# Fitting a minibinder to a MarR family regulator

A leucine at the end of a helix, its greasy side chain flanked by a glutamate and a glycine, marked the site on our target, a DNA-binding transcriptional regulator of the MarR family.

The target sequence: MPTDADYARLLDFRVQLRRFDQWSRSAAAEHGLTHAQHQLLLAIRGHRGEDSPTIGQVADHLLVKHHTASELADRTSELGLVERVRDADDHRVVRLRLTEAGQQVITDLTAVHLDELRGLAPYLDRL

The starting minibinder, 94 residues long: SRRRRRAERHARRLVRQAERILAQVDGPIVRQFLRLVIFMLRRAEAGQAQAAKRTLREYVRQARRLARKSEDPDERRALRRLARDMEEFLRSLD

Every structure and binding outcome here was computed, and none has experimental support.

That leucine was the target's Leu79. The binder's second helix lay across it and the loop around target Gly32, while the third helix reached toward target Glu100 and Ala101. Each design mutated the best binder so far, which we will call the reference.

## Where the two helices met the target

For Met40His with Tyr59Arg, the model expected binding to fall sharply. Binder Met40, on helix 2, had grazed target Gln104 and Asp108, and Tyr59, on helix 3, had rested against target Ala101. The variant had no reliable placement. Polar side chains may have suited this patch poorly, but neither mutation was tested alone.

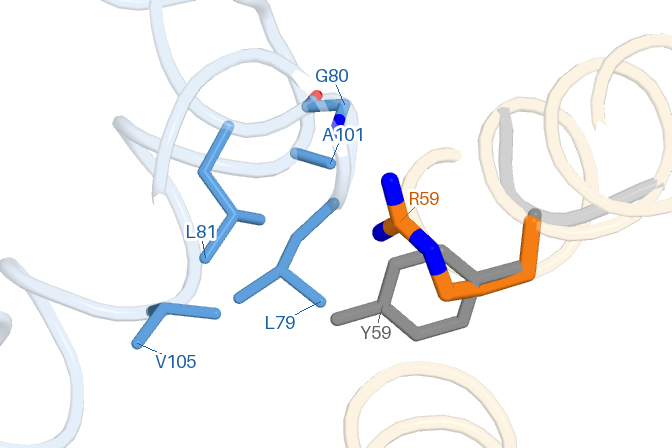
Tyr59Arg laid onto the earlier pose, with the old side chain gray, the new one orange, and target residues including Leu81, Ala101 and Val105 blue. The close-ups each come from a single predicted structure, whose polar contacts are dashed; the text counts only contacts that most of the models share.

Gln32Phe with Leu36Tyr yielded a much looser predicted binder. On helix 2, Gln32 had hydrogen-bonded to the target's Gly32 backbone and Gln37, while Leu36 nestled among target Gly32, Leu33, Leu79 and Leu81. No convincing complex emerged. Phenylalanine cannot make those bonds, and either ring may have been too bulky.

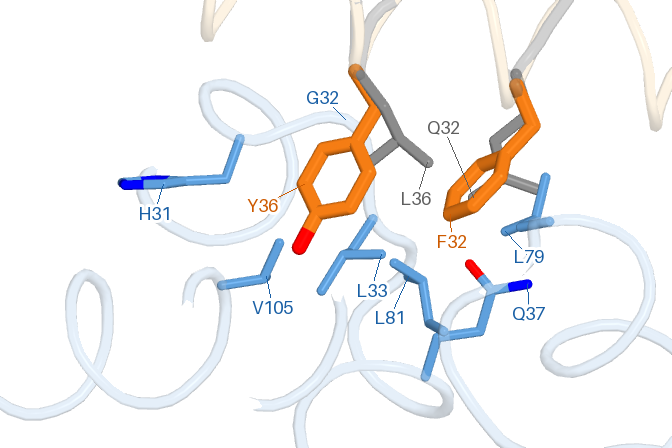
Gln32Phe and Leu36Tyr laid onto the earlier pose, near target Gly32, Leu33, Gln37 and Leu79.

Following Gln32Tyr alone, the binder was predicted to bind far more weakly, again without a settled position. Tyrosine can hydrogen-bond, but its rigid ring probably could not replace a slim amide reaching past target Leu79 to Gly32 and Gln37.

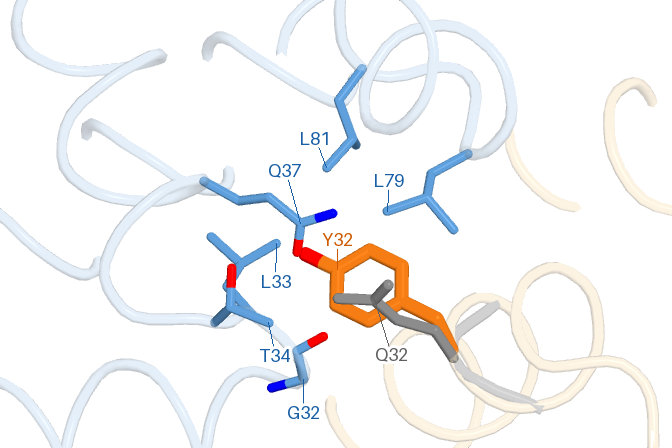
Gln32Tyr laid onto the earlier pose, near target Gly32, Gln37 and Leu79.

## Around target Glu78

In simulations of the complex, the Gln62His variant was predicted to bind about as favorably as the reference. On helix 3, histidine kept glutamine's hydrogen bond to the target's Glu78 backbone and its packing against Leu79 and Gly80. An added bond to that glycine's backbone brought no evident gain, so Gln62 stayed.

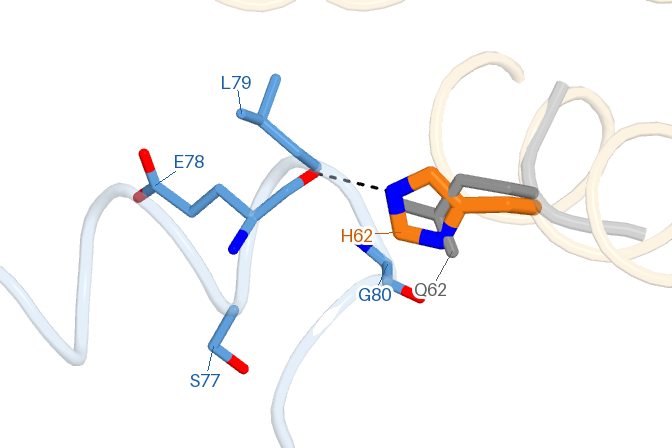
Gln62His beside target Glu78, Leu79 and Gly80.

For Leu66Lys, the model expected binding to fall. This helix 3 leucine had only brushed target Glu78, yet the variant could not be placed with confidence. Such slight contact did not explain the loss; perhaps leucine supported the binder's own fold.

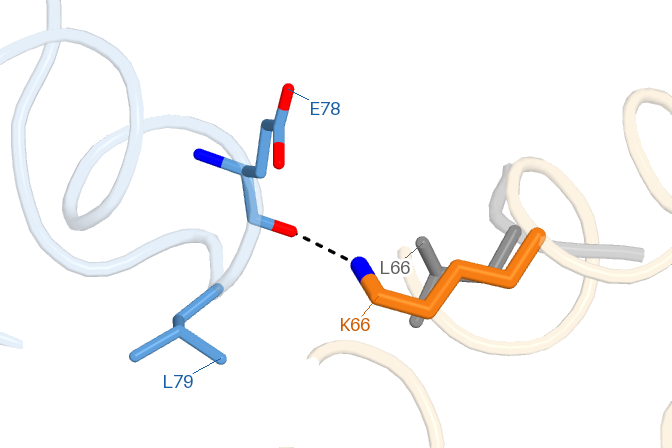
Leu66Lys near target Glu78 and Leu79.

Ile29Trp yielded a far looser predicted binder. Isoleucine, on helix 2, had leaned on target Glu78, and with tryptophan no dependable arrangement appeared. The large indole may not have fitted there.

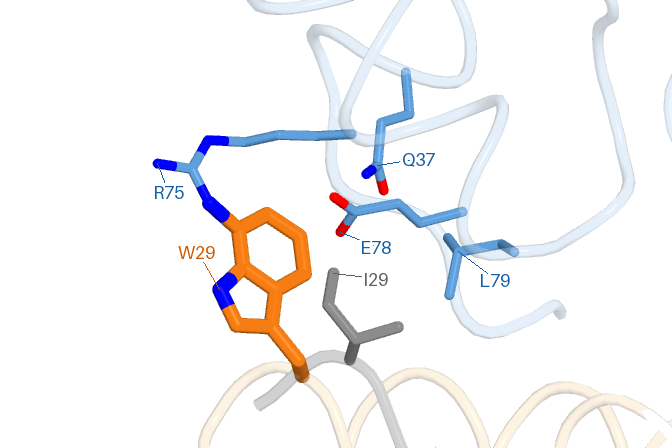
Ile29Trp near target Arg75, Glu78 and Leu79.

## From target His31 to Asp108

Following Phe39Ser and Ala52Tyr, the binder was predicted to bind more strongly, and this design became the reference. Ser39, on helix 2, preserved the contact with target His31 and added a hydrogen bond to the target's Glu30 backbone. On helix 3, where alanine had made no steady contact, Tyr52 lay against target Gln104 and Asp108 and hydrogen-bonded to the aspartate. Either mutation, or both, could have helped.

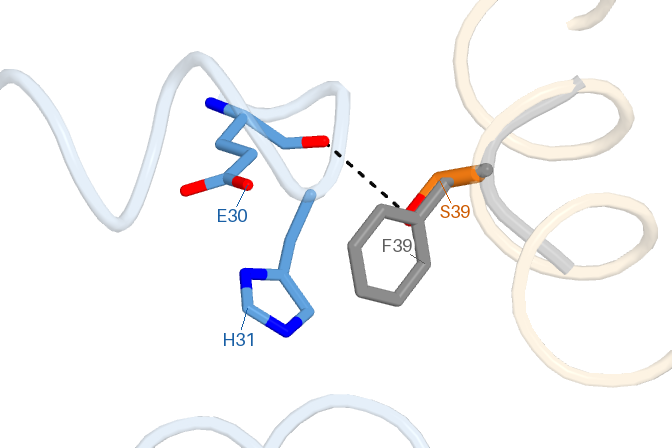
Phe39Ser beside target Glu30 and His31.

In simulations, the Thr55Pro variant was predicted to bind more favorably than the reference, and replaced it. Proline touched target Ala101 and Gln104, as threonine had. Nearby, binder Met40 settled against target Gln104, and binder Glu58 exchanged packing on target Ala101 for packing and a hydrogen bond with Thr99. Proline often disrupts helices, but here it may have usefully adjusted how helix 3 sat.

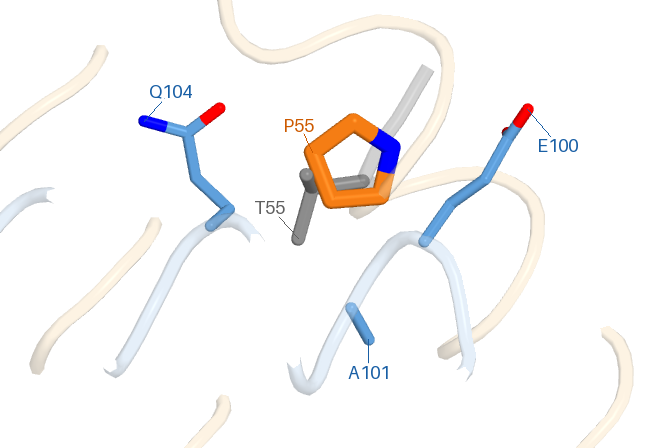
Thr55Pro facing target Glu100, Ala101 and Gln104.

## The flanks of the site

For Ile29Arg with Arg35Pro, the model expected binding to drop steeply. Arg29 lost isoleucine's contact with target Glu78, while position 35 still only skimmed target Gly32. Binder Arg43 gained a hydrogen bond to target His31, but binder Gln32 lost its bonds to target Gly32 and Gln37. Proline may have distorted helix 2, though its effect could not be separated from arginine's.

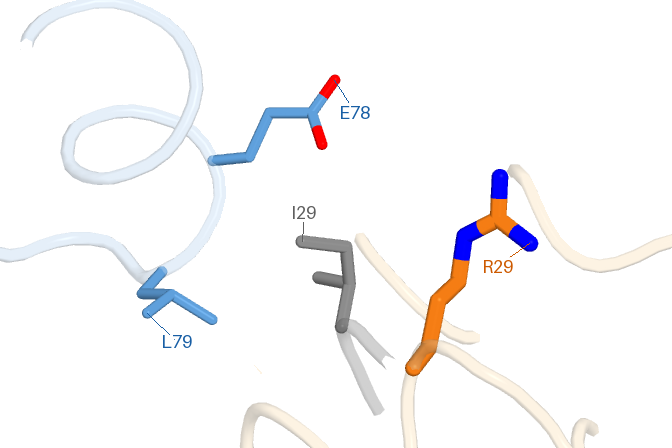
Ile29Arg near target Glu78 and Leu79.

Tyr52Ser yielded a looser predicted binder. Serine scarcely reached target Gln104 and lost Asp108 altogether, and binder Met40 also slipped off that glutamine. This suggested that tyrosine's reach and broad ring contributed in their own right.

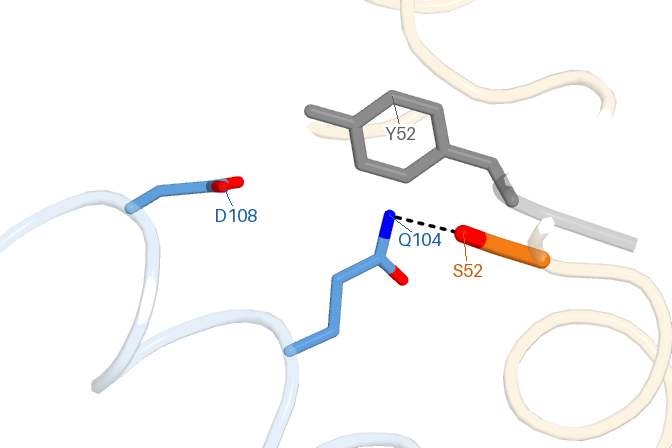
Tyr52Ser opposite target Gln104 and Asp108.

## The patch around target Leu79

Following Leu36Asn and Glu58His, modelled binding was much weaker, with no trustworthy pose. Binder Leu36 had sat among the target's leucines, and Glu58 had hydrogen-bonded to target Thr99 and the backbone of Glu100 and Ala101. Burying a polar amide among leucines was a plausible cost, although histidine may have shared the blame.

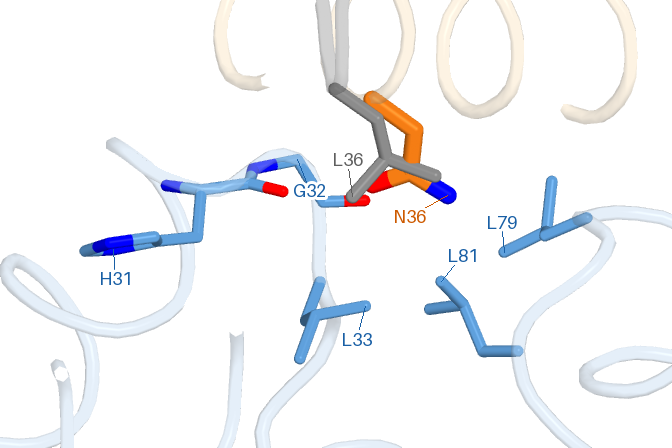
Leu36Asn among target Gly32, Leu33, Leu79 and Leu81.

In simulations, the Phe33Leu variant was expected to bind far less favorably than the reference. Both side chains merely grazed target Leu79, so direct contact offered no explanation. Elsewhere, binder Glu58 lost hydrogen bonds to target Thr99 and Glu100 as other contacts formed. The ring may have braced helix 2 within the binder.

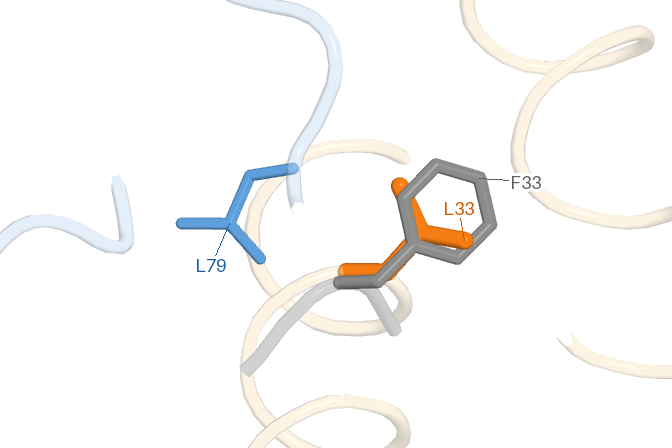
Phe33Leu near target Leu79.

For Leu36Tyr alone, the model expected binding to fall heavily and found no convincing complex. The hollow lined by target Leu33, Leu79 and Leu81 apparently suited leucine better than a longer, hydroxyl-tipped ring.

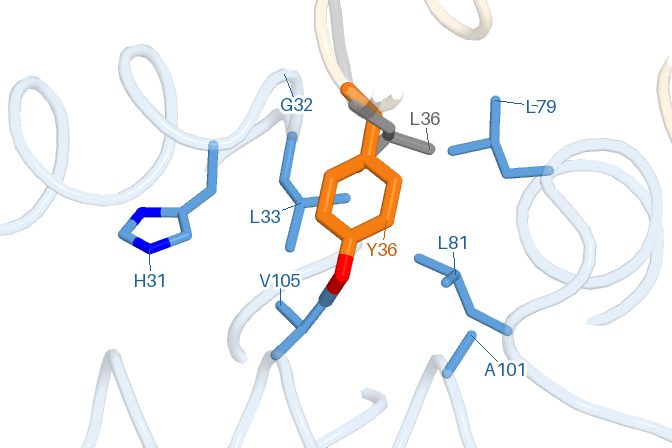
Leu36Tyr among target Leu33, Leu79, Leu81 and Val105.

Gln62Val yielded a tighter predicted binder and was carried forward. Valine kept the contact with target Leu79 but gave up Gly80 and the bond to the Glu78 backbone. Binder Arg65 took over that bond and packed against the glutamate. Binder Glu58 also drew away from the like-charged target Glu100, losing hydrogen bonds but regaining packing on target Ala101. A compact nonpolar side chain may have suited the leucine while leaving arginine room.

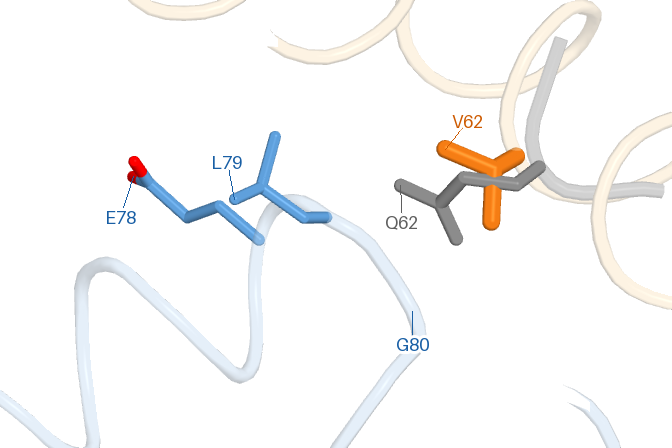
Gln62Val beside target Glu78, Leu79 and Gly80.

## Along target Thr99 to Asp108

Following Tyr52Ala and Pro55Thr, which restored the starting residues there, predicted binding was much weaker. Alanine lost the contacts with target Gln104 and Asp108, and threonine touched only target Ala101. Binder Met40 and Arg43 lost packing too, suggesting that the tyrosine and proline together had helped seat this end of the interface.

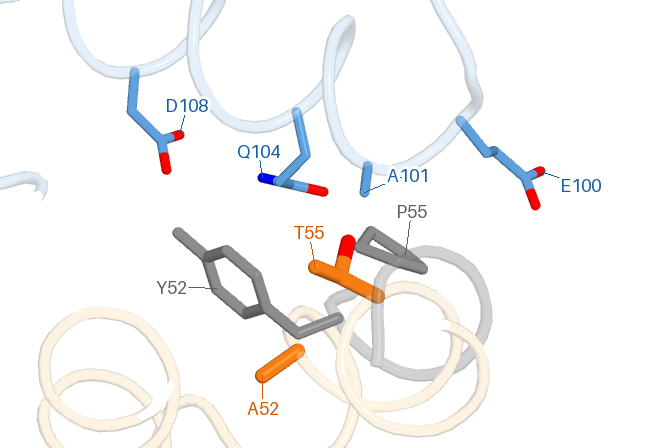
Tyr52Ala and Pro55Thr facing target Ala101, Gln104 and Asp108.

In simulations, the variant with Ser39Ala and Glu58Tyr was predicted to bind less favorably than the reference. Alanine still met target His31 but lacked a hydroxyl for the Glu30 backbone. Tyrosine kept target Thr99 and Ala101 and added Gly80, while binder Val62 came off target Leu79. Either loss might have outweighed the added packing.

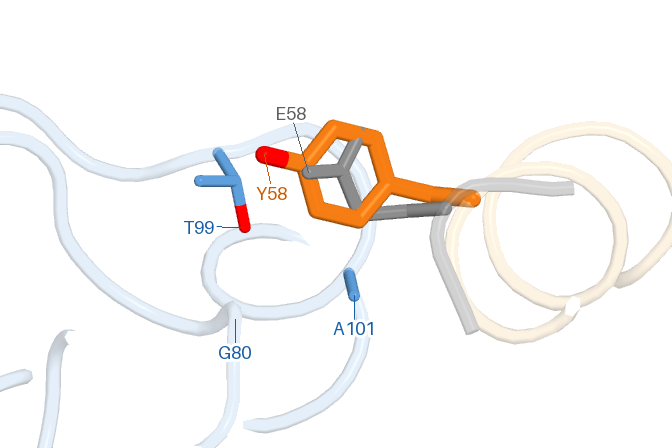
Glu58Tyr near target Gly80, Thr99 and Ala101.

## The whole interface

The best design carried Phe39Ser, Ala52Tyr, Thr55Pro and Gln62Val. Its interface was confidently modelled, and its predicted binding was far better than the starting design's.

Its sequence: SRRRRRAERHARRLVRQAERILAQVDGPIVRQFLRLVISMLRRAEAGQAQAYKRPLREYVRVARRLARKSEDPDERRALRRLARDMEEFLRSLD

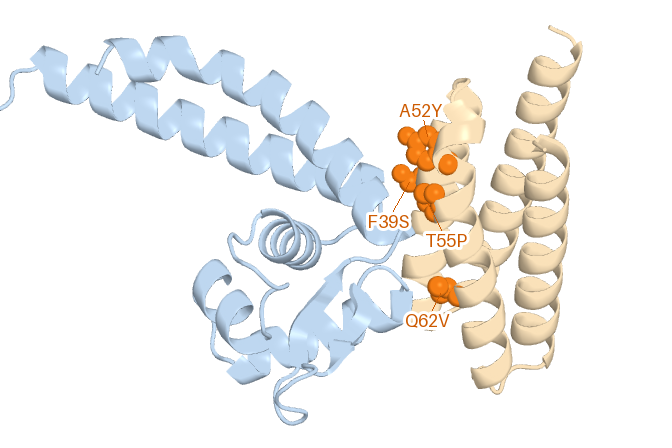
The final complex, with the target pale blue, the binder pale orange, and side chains that differ from the start as orange spheres.

So what did this target want? On binder helix 2, the predictions favored a slim amide at 32 for target Gly32 and Gln37, and leucine at 36 for the hollow beside target Leu79. A small hydroxyl at 39 reached the target's Glu30 backbone, though its benefit was never isolated.

On helix 3, they favored tyrosine at 52 against target Gln104 and Asp108, proline at 55 over target Ala101, and compact valine at 62 on target Leu79, with binder Arg65 bonding to the neighboring backbone. Binder Arg43 and Arg54 formed salt bridges with target Asp108 and Glu100, but were never varied.

The predictions argued against aromatic rings at binder positions 29, 32 and 36, against shrinking Tyr52, and against casually replacing Phe33 or Leu66, which mattered despite hardly meeting the target.